# Nanobody mutations against BEN domain-containing protein 5

Target, BEN domain-containing protein 5: MPTEETGSTPKGDSSEPILLQFHTGRRRQVHLGSGIWVDEEKWHQLQVTQGDSKYTKNLAVMIWGTDVLKNRSVTGVATKKKKDAIPKPPLSPHKLSIVRECLYDRIAQETVDETEIAQRLSKVNKYICEKIMDINKSCKNEERREAKYNLQ

Starting nanobody, numbered sequentially along the chain: QVQLVESGGGVVQAGGSLRLSCAASGSFLSLNAVAWYRQAPGNVRRLVAAIAMKTGKTNYEDSVRGRFTISRDNAENTVSLQMNSLKPEDTAIYYCNVRRRRFLRSSDYNSWGQGTQVTVSS

Modelled complex:
Amino acid sequence: MPTEETGSTPKGDSSEPILLQFHTGRRRQVHLGSGIWVDEEKWHQLQVTQGDSKYTKNLAVMIWGTDVLKNRSVTGVATKKKKDAIPKPPLSPHKLSIVRECLYDRIAQETVDETEIAQRLSKVNKYICEKIMDINKSCKNEERREAKYNLQ
Amino acid sequence: QVQLVESGGGVVQAGGSLRLSCAASGSFLSLNAVAWYRQAPGNVRRLVAAIAMKTGKTNYEDSVRGRFTISRDNAENTVSLQMNSLKPEDTAIYYCNVRRRRFLRSSDYNSWGQGTQVTVSS
Repeated sequence: MPTEETGSTPKGDSSEPILLQFHTGRRRQVHLGSGIWVDEEKWHQLQVTQGDSKYTKNLAVMIWGTDVLKNRSVTGVATKKKKDAIPKPPLSPHKLSIVRECLYDRIAQETVDETEIAQRLSKVNKYICEKIMDINKSCKNEERREAKYNLQ
Repeated sequence: QVQLVESGGGVVQAGGSLRLSCAASGSFLSLNAVAWYRQAPGNVRRLVAAIAMKTGKTNYEDSVRGRFTISRDNAENTVSLQMNSLKPEDTAIYYCNVRRRRFLRSSDYNSWGQGTQVTVSS
């Protein structure tokens, strides 16, 4: 799995996600709620990521992973453009709400303009859909390279 | 375990000024925003001014724009509301409000202070 960009993150009081140091010898993890745990170091790097799009896409990869993302759709609605398309299962609404809440917290620290907040939050599904499309495009390109190599 | 304490209320003549202060026993730096609301007798609590804690961006109710200034003091861990050119219709109980992170309930910030009375006499 590709890793997030390096950066430092601020530490906060009790309004930050709860840090849980549970086991000796294990990397520390951050609980985002509802049983969702992410690596503490990657979480801190995410906090310095610039732009809602990159933030949301990187968070989605942290929560689901590229293998899961490529096999899912955001809403679960089958595309009507493909005759033999089998509907992909949707992303968990539970995990999707965590993504939305994380992005909200980031936006709400930056602005008190409710119109700006609503506009920026409205793009979460679009960003995740774009990431899924990018992952699938990359996988298709890799398969073509491997097919050419294997003819040798 | 953050408590909010408002101060600076009182009685003032129309045209006068007051400075309200909101202090927290915890860190403001982990909050999304701080706001002042006011409530006149028999009315609902209404937003007066708000400030985003990361950027310092502000927003004001139209009736106070140009007269009131919300500001933060990171060194004192306070948010203030400077109220100039006060009018009798500004008479209300003023409340400090903090917007905490939505999905964290590990500490129960008091989202509202107890309020401070501002009375503007004509």

No laboratory measurement was made: the structures were computed, and each effect was called from a structure prediction model's own score for the interface.

## K54L/T55P

The starting nanobody served as the first template. In its second binding loop (CDR2), Lys54 paired backbone to backbone with target Gln109, packed against that residue and formed a salt bridge with target Glu110. Its neighbor Thr55 used its side chain to hydrogen-bond the backbone of Glu110. The mutant replaced them with leucine and proline.

It ranked far lower than the template, which was kept. The model gave no reliable placement for either new side chain. A likely reason is that leucine and proline side chains can offer neither the charge nor the hydrogen bond that had met Glu110.

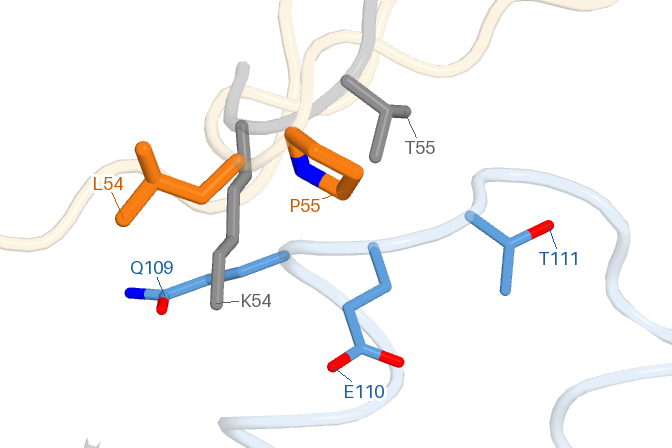
K54L/T55P near target residues Gln109, Glu110 and Thr111, with the old side chains in gray, the new ones in orange and the target's residues in blue. These views use one predicted model apiece and draw its polar contacts as dashes; the discussion ignores those that don't recur across predictions.

## K57Y

Lys57, further along CDR2, made only light contact with target Glu110, Val112 and Glu116. This mutant put a tyrosine there.

The mutant was expected to be a much weaker binder, and the template did not change. Tyr57 had no trustworthy modelled position, so its contacts are unknown. The mutation did remove a positive charge from the neighborhood of two acidic residues, Glu110 and Glu116, which may explain the large drop better than the light contacts do.

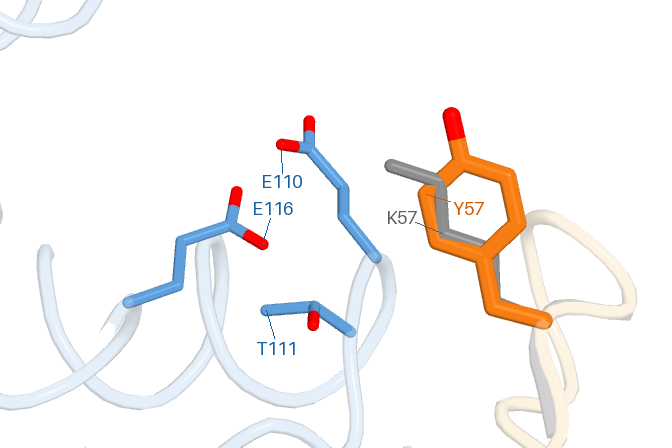
K57Y, with the mutant laid onto the earlier design's pose, near target residues Glu110, Thr111 and Glu116.

## K57N/R101Y/F103N

Here Lys57 became asparagine while two residues of the third binding loop (CDR3) also changed. Arg101 had packed on target Asp105 and formed a salt bridge with it. Phe103 had rested against target Pro17, Glu101 and Cys102.

The triple mutant ranked far below the template and was not carried forward. None of the three new residues was placed with confidence. The loss of two positive charges and a large aromatic ring may have contributed, but the result cannot be divided among the mutations.

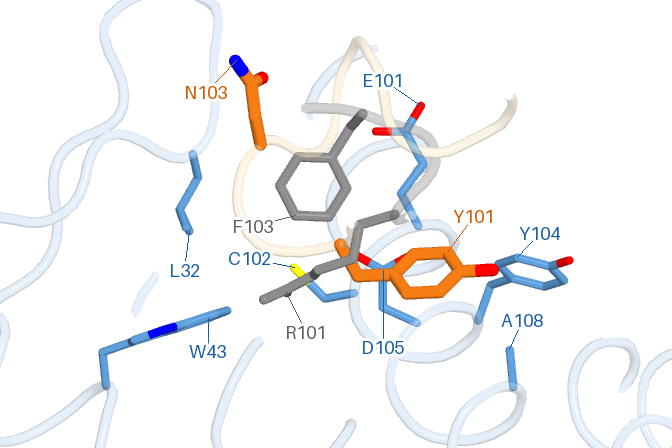
R101Y and F103N near target residues Leu32, Trp43, Glu101, Cys102, Tyr104, Asp105 and Ala108.

## R100L

Arg100, also in CDR3, had no lasting contact with the target. The mutation exchanged its long charged side chain for leucine.

Mutant and template ranked about level, and the template was retained. Leu100 only brushed target Asp105. Around it, Arg102 came to pack on Asp105, while Arg101 lost its salt bridge to the same residue. These opposing changes may have roughly balanced out.

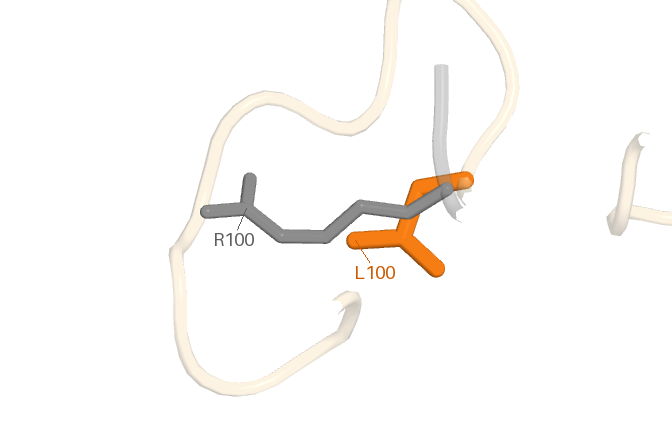
R100L, with the old binder laid onto the new pose; no target residue is close enough to be drawn.

## K54L/K57I/S106T

Two CDR2 lysines were replaced together: Lys54, with its Gln109 contacts and Glu110 salt bridge, and Lys57, which lightly touched Glu110, Val112 and Glu116. Ser106 in CDR3, which had no steady target contact, became threonine.

This mutant was expected to bind much more weakly, so the template stood. The model could not settle the new side chains. Replacing both lysines with uncharged, greasy residues probably suited the acidic surroundings poorly, though the separate effects remain unknown.

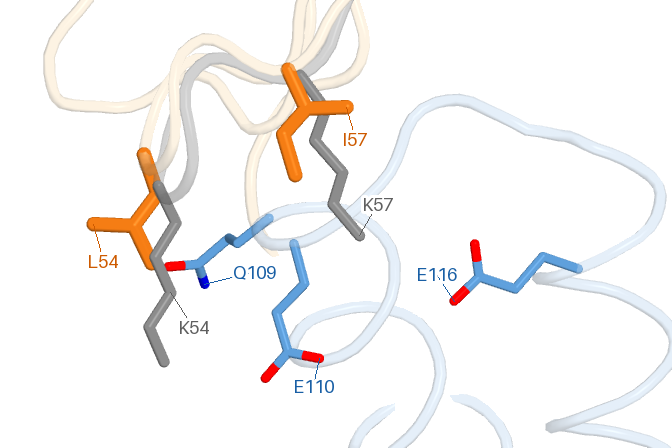
K54L and K57I near target residues Gln109, Glu110 and Glu116.

## A52I

Ala52 sat in CDR2, its small side chain packed on target Glu110 and Thr111. Isoleucine keeps the nonpolar character but adds bulk.

The mutant ranked lower, by a clear but not extreme margin, and was set aside. No confident position emerged for Ile52. Since size is the main difference between the two residues, crowding against Glu110 and Thr111 is a plausible cause.

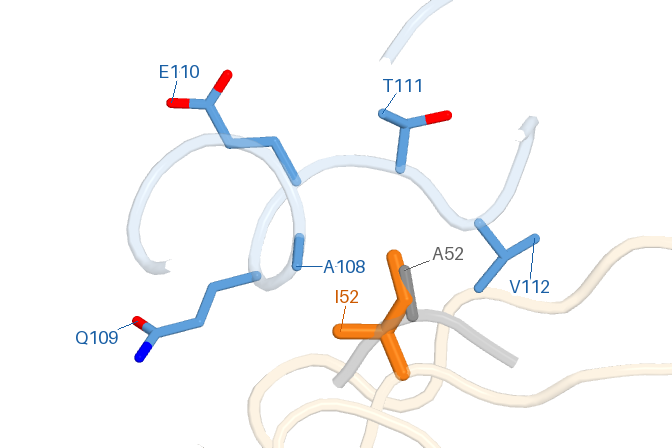
A52I near target residues Ala108, Gln109, Glu110, Thr111 and Val112.

## A52S/F103L

This double mutant introduced a small polar serine at Ala52, the residue packed on Glu110 and Thr111. It also replaced Phe103, which lay against Pro17, Glu101 and Cys102, with leucine.

It was expected to be a weaker binder than the template, which remained in place. Neither new side chain had a dependable pose. Leucine lacks the aromatic ring of phenylalanine, which could have cost packing, but the serine may equally have played a part.

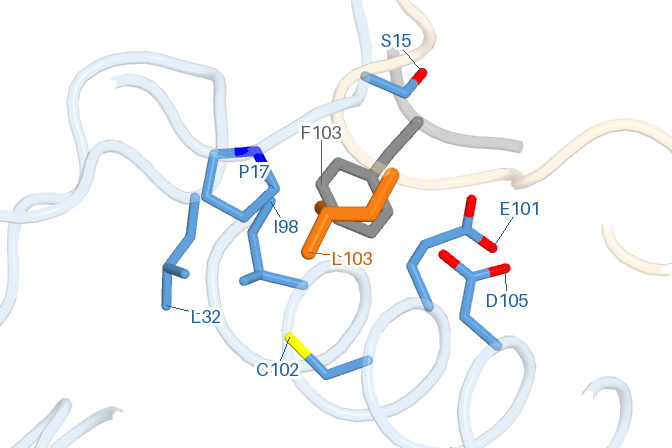
F103L near target residues Pro17, Leu32, Ile98, Glu101, Cys102 and Asp105.

## A52K/R102N

Lysine replaced Ala52, and asparagine replaced Arg102 in CDR3. Whereas Ala52 packed on Glu110 and Thr111, Arg102 contributed a hydrogen bond from its backbone to target Asp105.

The mutant ranked far lower, and the template was unchanged. Its new contacts could not be read with confidence. Lysine is much larger than alanine, so poor fit at position 52 is one possibility; the pair does not show which mutation mattered more.

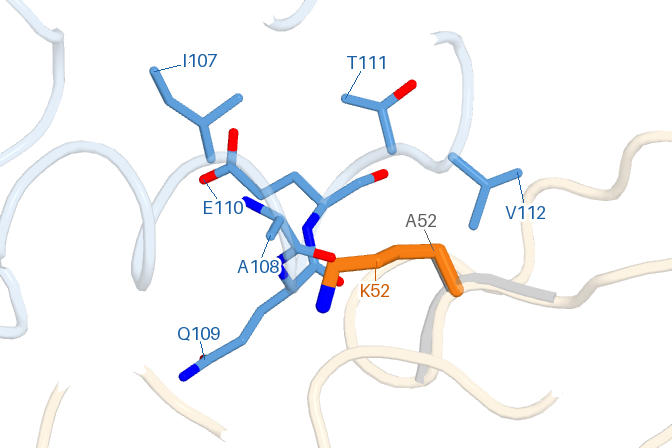
A52K, with the mutant laid onto the earlier design's pose, near target residues Ala108, Gln109, Glu110, Thr111 and Val112.

## R101N

Arg101 was tested alone, changing from arginine to the shorter, uncharged asparagine. In the template it packed on Asp105 and formed a salt bridge there.

There was no real difference in rank, and the template was kept. Asn101 still packed on Asp105, although the charge pairing was gone and the binder's pose had shifted. The remaining packing may have been enough to offset the lost salt bridge.

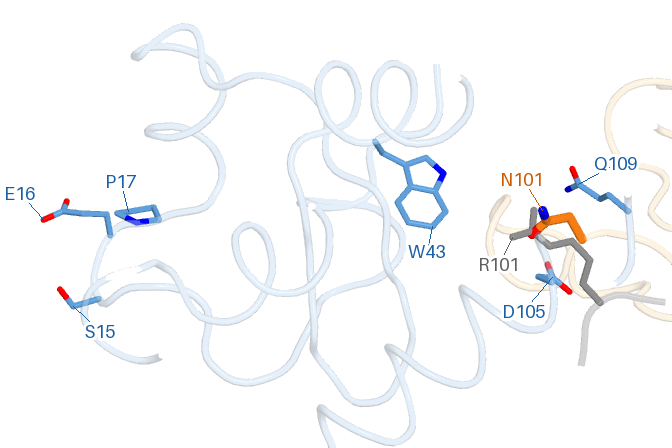
R101N near target residues Ser15, Glu16, Pro17, Trp43, Asp105 and Gln109.

## L31I/A33N/F103Y

Two of these mutations fell in the first binding loop (CDR1). Leu31 had no steady target contact, and Ala33 only grazed target Val112. In CDR3, Phe103, packed on Pro17, Glu101 and Cys102, gained a hydroxyl group by becoming tyrosine.

The mutant ranked higher than the template and replaced it. In a shifted pose, the Asn33 side chain hydrogen-bonded the backbone of target Ala108 and packed on Val112. Ile31 touched Gln109 lightly, and Tyr103 packed on Pro17. Asparagine's polar side chain offered a bond that alanine could not, a likely benefit, but the three mutations were not separated.

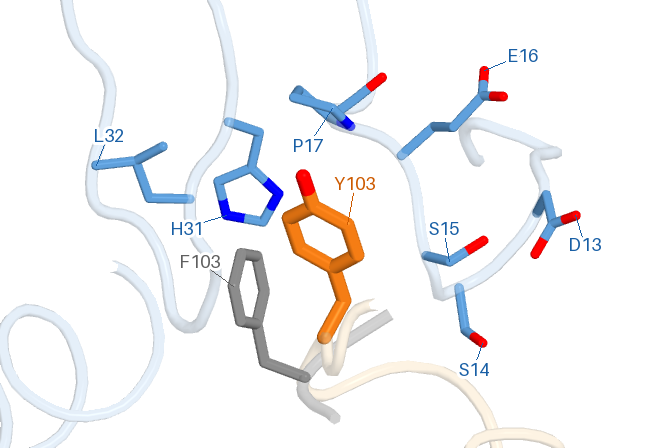
F103Y near target residues Asp13, Ser14, Ser15, Glu16, Pro17, His31 and Leu32.

## S30T

In the new template, Ser30 of CDR1 lightly touched target Ser15 and Glu16. Threonine adds a single methyl group.

The mutant was expected to be a stronger binder and became the template. Thr30 itself held no steady target contact. Instead, Tyr103 now packed on target Leu32 and Cys102. That additional packing may account for the gain, but the contacts do not show how a change at position 30 brought it about.

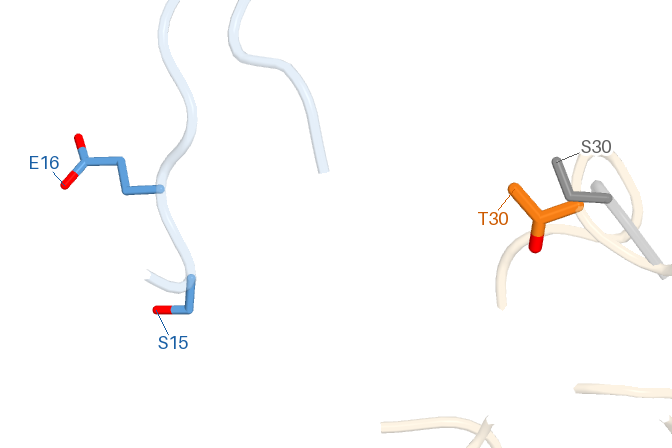
S30T near target residues Ser15 and Glu16.

## K54T

Lys54 still had its backbone pairing and packing with Gln109, along with the salt bridge to Glu110. Threonine is shorter and uncharged, but its side chain can form hydrogen bonds.

The mutant ranked far lower and was dropped. Thr54 kept the backbone pairing and the packing, and its side chain gained hydrogen bonds to both the backbone and the side chain of Gln109. The salt bridge disappeared and the pose shifted. The extra polar contacts apparently did not compensate for losing lysine's positive charge near Glu110.

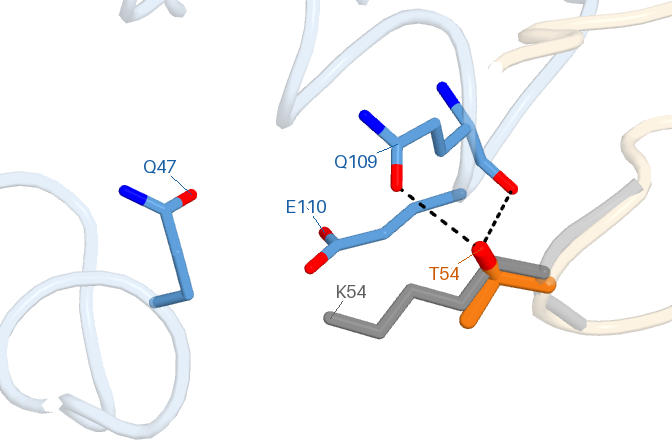
K54T near target residues Gln47, Gln109 and Glu110.

## R100L/L104G

Both mutations lay in CDR3. Arg100 now brushed Asp105, while Leu104 had no steady target contact. Leucine replaced the first and glycine the second.

The double mutant ranked higher and was carried forward. Leu100 also merely brushed Asp105. Gly104 formed a backbone-to-backbone hydrogen bond with target Leu32, while Arg101 lost its packing on Asp105 as the pose shifted. Glycine's lack of a bulky side chain may have let the backbones approach. R100L alone had made little difference in the starting design, but L104G was not tested alone.

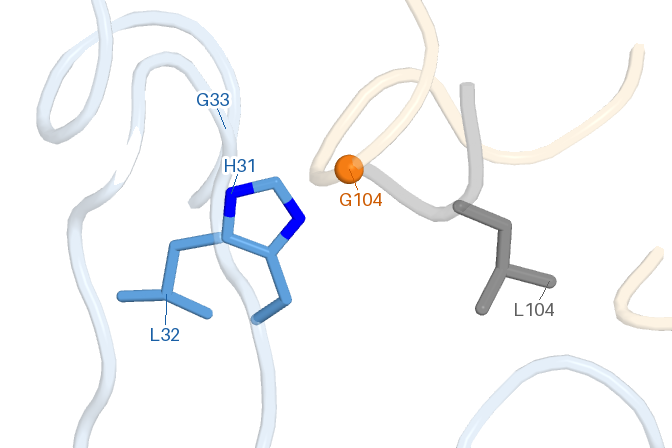
L104G near target residues His31, Leu32 and Gly33.

## F28I/N32K/K54H

In the new template, the CDR1 residue Asn32 hydrogen-bonded through its side chain to Asp105 and Gln109, and packed on both as well as on Ala108. Lys54 kept its backbone pairing and packing with Gln109. Phe28 had no steady target contact. These three became lysine, histidine and isoleucine, respectively.

The mutant was expected to be a much weaker binder, leaving the template in place. The new residues had no confident positions. Lysine, longer than asparagine, may have fitted poorly among Asn32's several contacts, but the combined test does not isolate that effect.

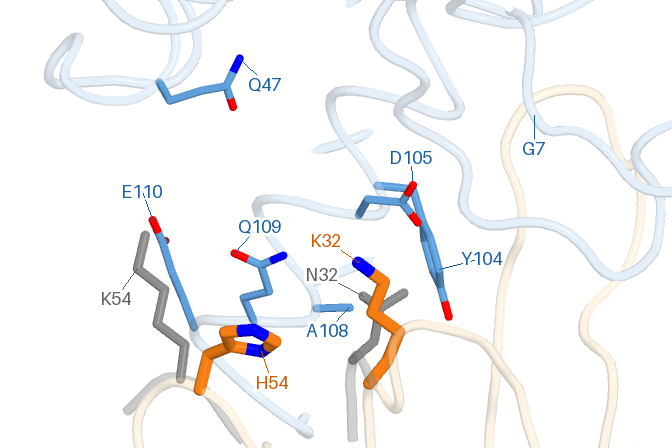
N32K and K54H near target residues Gln47, Tyr104, Asp105, Ala108, Gln109 and Glu110.

## N32D/A50I

Asn32, bonded to Asp105 and Gln109, became aspartate, a residue of similar size that carries a negative charge. In CDR2, Ala50, packed on Val112, became the larger isoleucine.

This mutant fell far below the template in rank and was not kept. Neither replacement could be placed reliably. An aspartate facing target Asp105 would set two negative charges near each other, a probable source of repulsion, though the added bulk at position 50 may also have mattered.

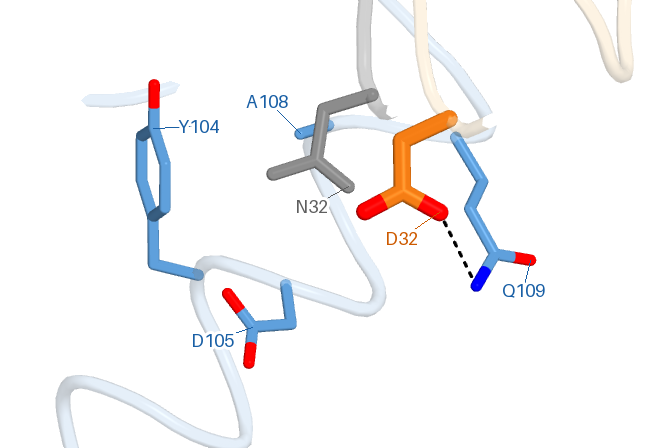
N32D near target residues Tyr104, Asp105, Ala108 and Gln109.

## G104R

Gly104 held the backbone-to-backbone hydrogen bond with Leu32. The mutation placed a long, positively charged arginine at this position.

The mutant ranked far lower, and the template stayed. Arg104 did form a salt bridge with target Glu101, but the bond with Leu32 was gone. In the shifted pose, Tyr103 also lost its packing on Trp43 and Cys102 and its backbone hydrogen bond to Asp105. Arginine's bulk probably disturbed the close approach that glycine had allowed, at a cost the new salt bridge did not cover.

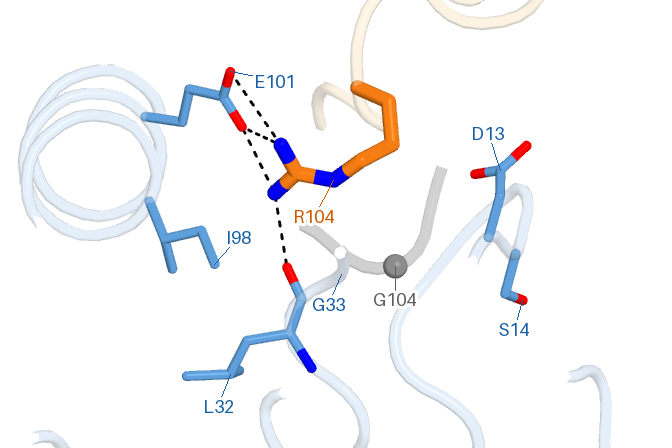
G104R, with the old binder laid onto the new pose, near target residues Asp13, Ser14, Leu32, Gly33, Ile98 and Glu101.

## I31R

Ile31 in CDR1 touched Gln109 only lightly. The mutation exchanged this nonpolar residue for arginine.

The mutant was expected to bind much more weakly and was not adopted. Arg31 also just grazed Gln109, but the pose had moved. Lys57 gained packing on Thr111 and a salt bridge with Glu116, and Arg101 packed on Asp105. Against this, Asn32 lost its hydrogen bonds to Asp105 and Gln109 and its packing on Ala108. The larger arginine may have displaced its neighbor Asn32.

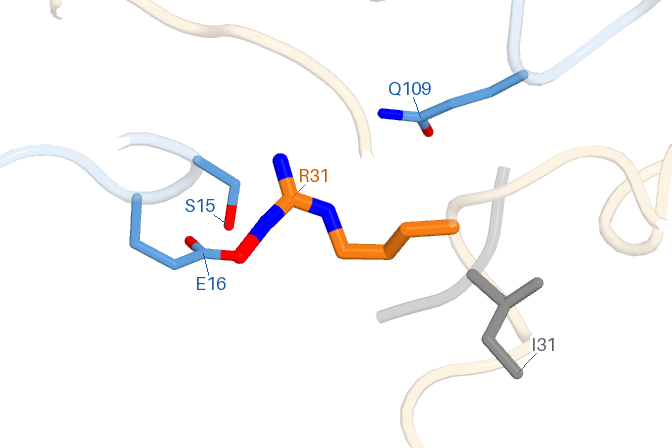
I31R, with the old binder laid onto the new pose, near target residues Ser15, Glu16 and Gln109.

## Y103N

Tyr103 packed on Leu32, Trp43 and Cys102, and its backbone hydrogen-bonded to Asp105. Asparagine is smaller and has no aromatic ring.

The mutant ranked far lower, and the template was retained. Asn103 made no steady contact with the target, and the pose shifted. The likely reason is that asparagine could not replace the broad packing surface of tyrosine.

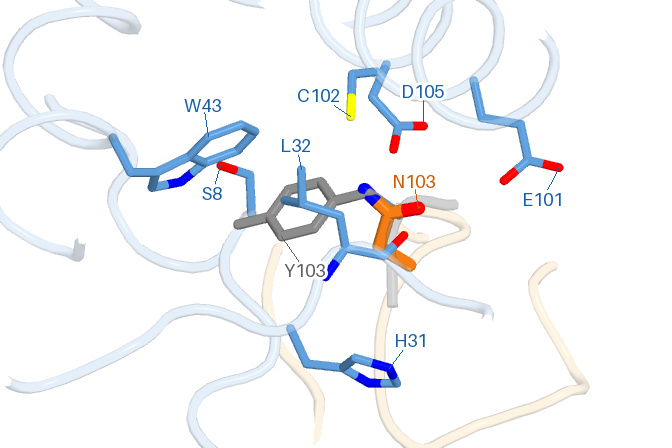
Y103N near target residues Leu32, Trp43, Glu101, Cys102 and Asp105.

## The final design

The overall best was the template carrying S30T/L31I/A33N/R100L/F103Y/L104G. It ranked far above the starting nanobody and is expected to be a much stronger binder. Its interface was modelled with confidence, including a salt bridge between Arg102 and target Glu101.

Final nanobody: QVQLVESGGGVVQAGGSLRLSCAASGSFLTINNVAWYRQAPGNVRRLVAAIAMKTGKTNYEDSVRGRFTISRDNAENTVSLQMNSLKPEDTAIYYCNVRLRRYGRSSDYNSWGQGTQVTVSS

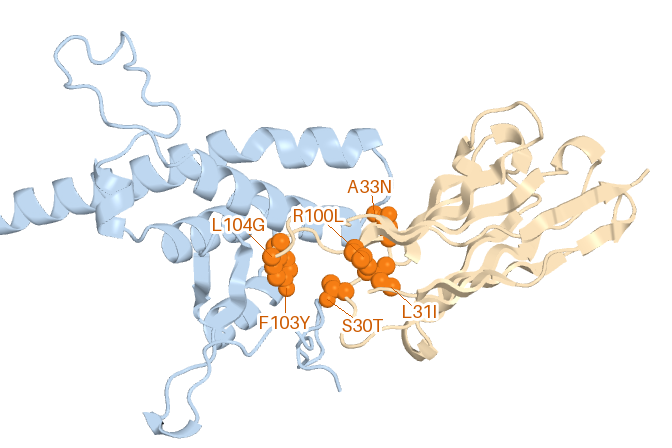
The whole final complex, with the target in pale blue, the binder in pale orange and the side chains that differ from the start shown as orange spheres.

## What this target wants from a binder

In CDR1, the predictions favored asparagine at position 32, where it bonded Asp105 and Gln109. Lysine and aspartate appeared there only in much lower-ranked combinations. Asn33, which reached the backbone of Ala108, belonged to an improved triple mutant, so its own share is unproven. Isoleucine at position 31 came from the same mutant, and arginine in its place was strongly disfavored. Thr30 helped for reasons the contacts leave unclear.

In CDR2, the predictions favored lysine at positions 54 and 57, near acidic Glu110 and Glu116. K54T and K57Y each caused a large drop alone. The Lys54 salt bridge was not among the final contacts, however, so a general preference for positive charge is a safer lesson than that one bond. Small alanine suited position 52: isoleucine was disfavored alone, and serine and lysine only in combinations. Ala50 and Thr55 also made contacts worth keeping, but their replacements were never tested singly.

In CDR3, an aromatic residue at position 103 was favored, to pack around Leu32, Trp43 and Cys102. Glycine at 104 went with a backbone bond to Leu32, and arginine there was costly. Positions 100 and 101 were more forgiving, since R100L and R101N each changed little alone in the starting design.

Overall, the predictions favor positive charge near Glu110 and Glu116, a compact polar residue by Asp105 and Gln109, and an aromatic ring beside Leu32 and Trp43. They advise against bulk at positions 52 and 104, and against trading established contacts for a single new salt bridge.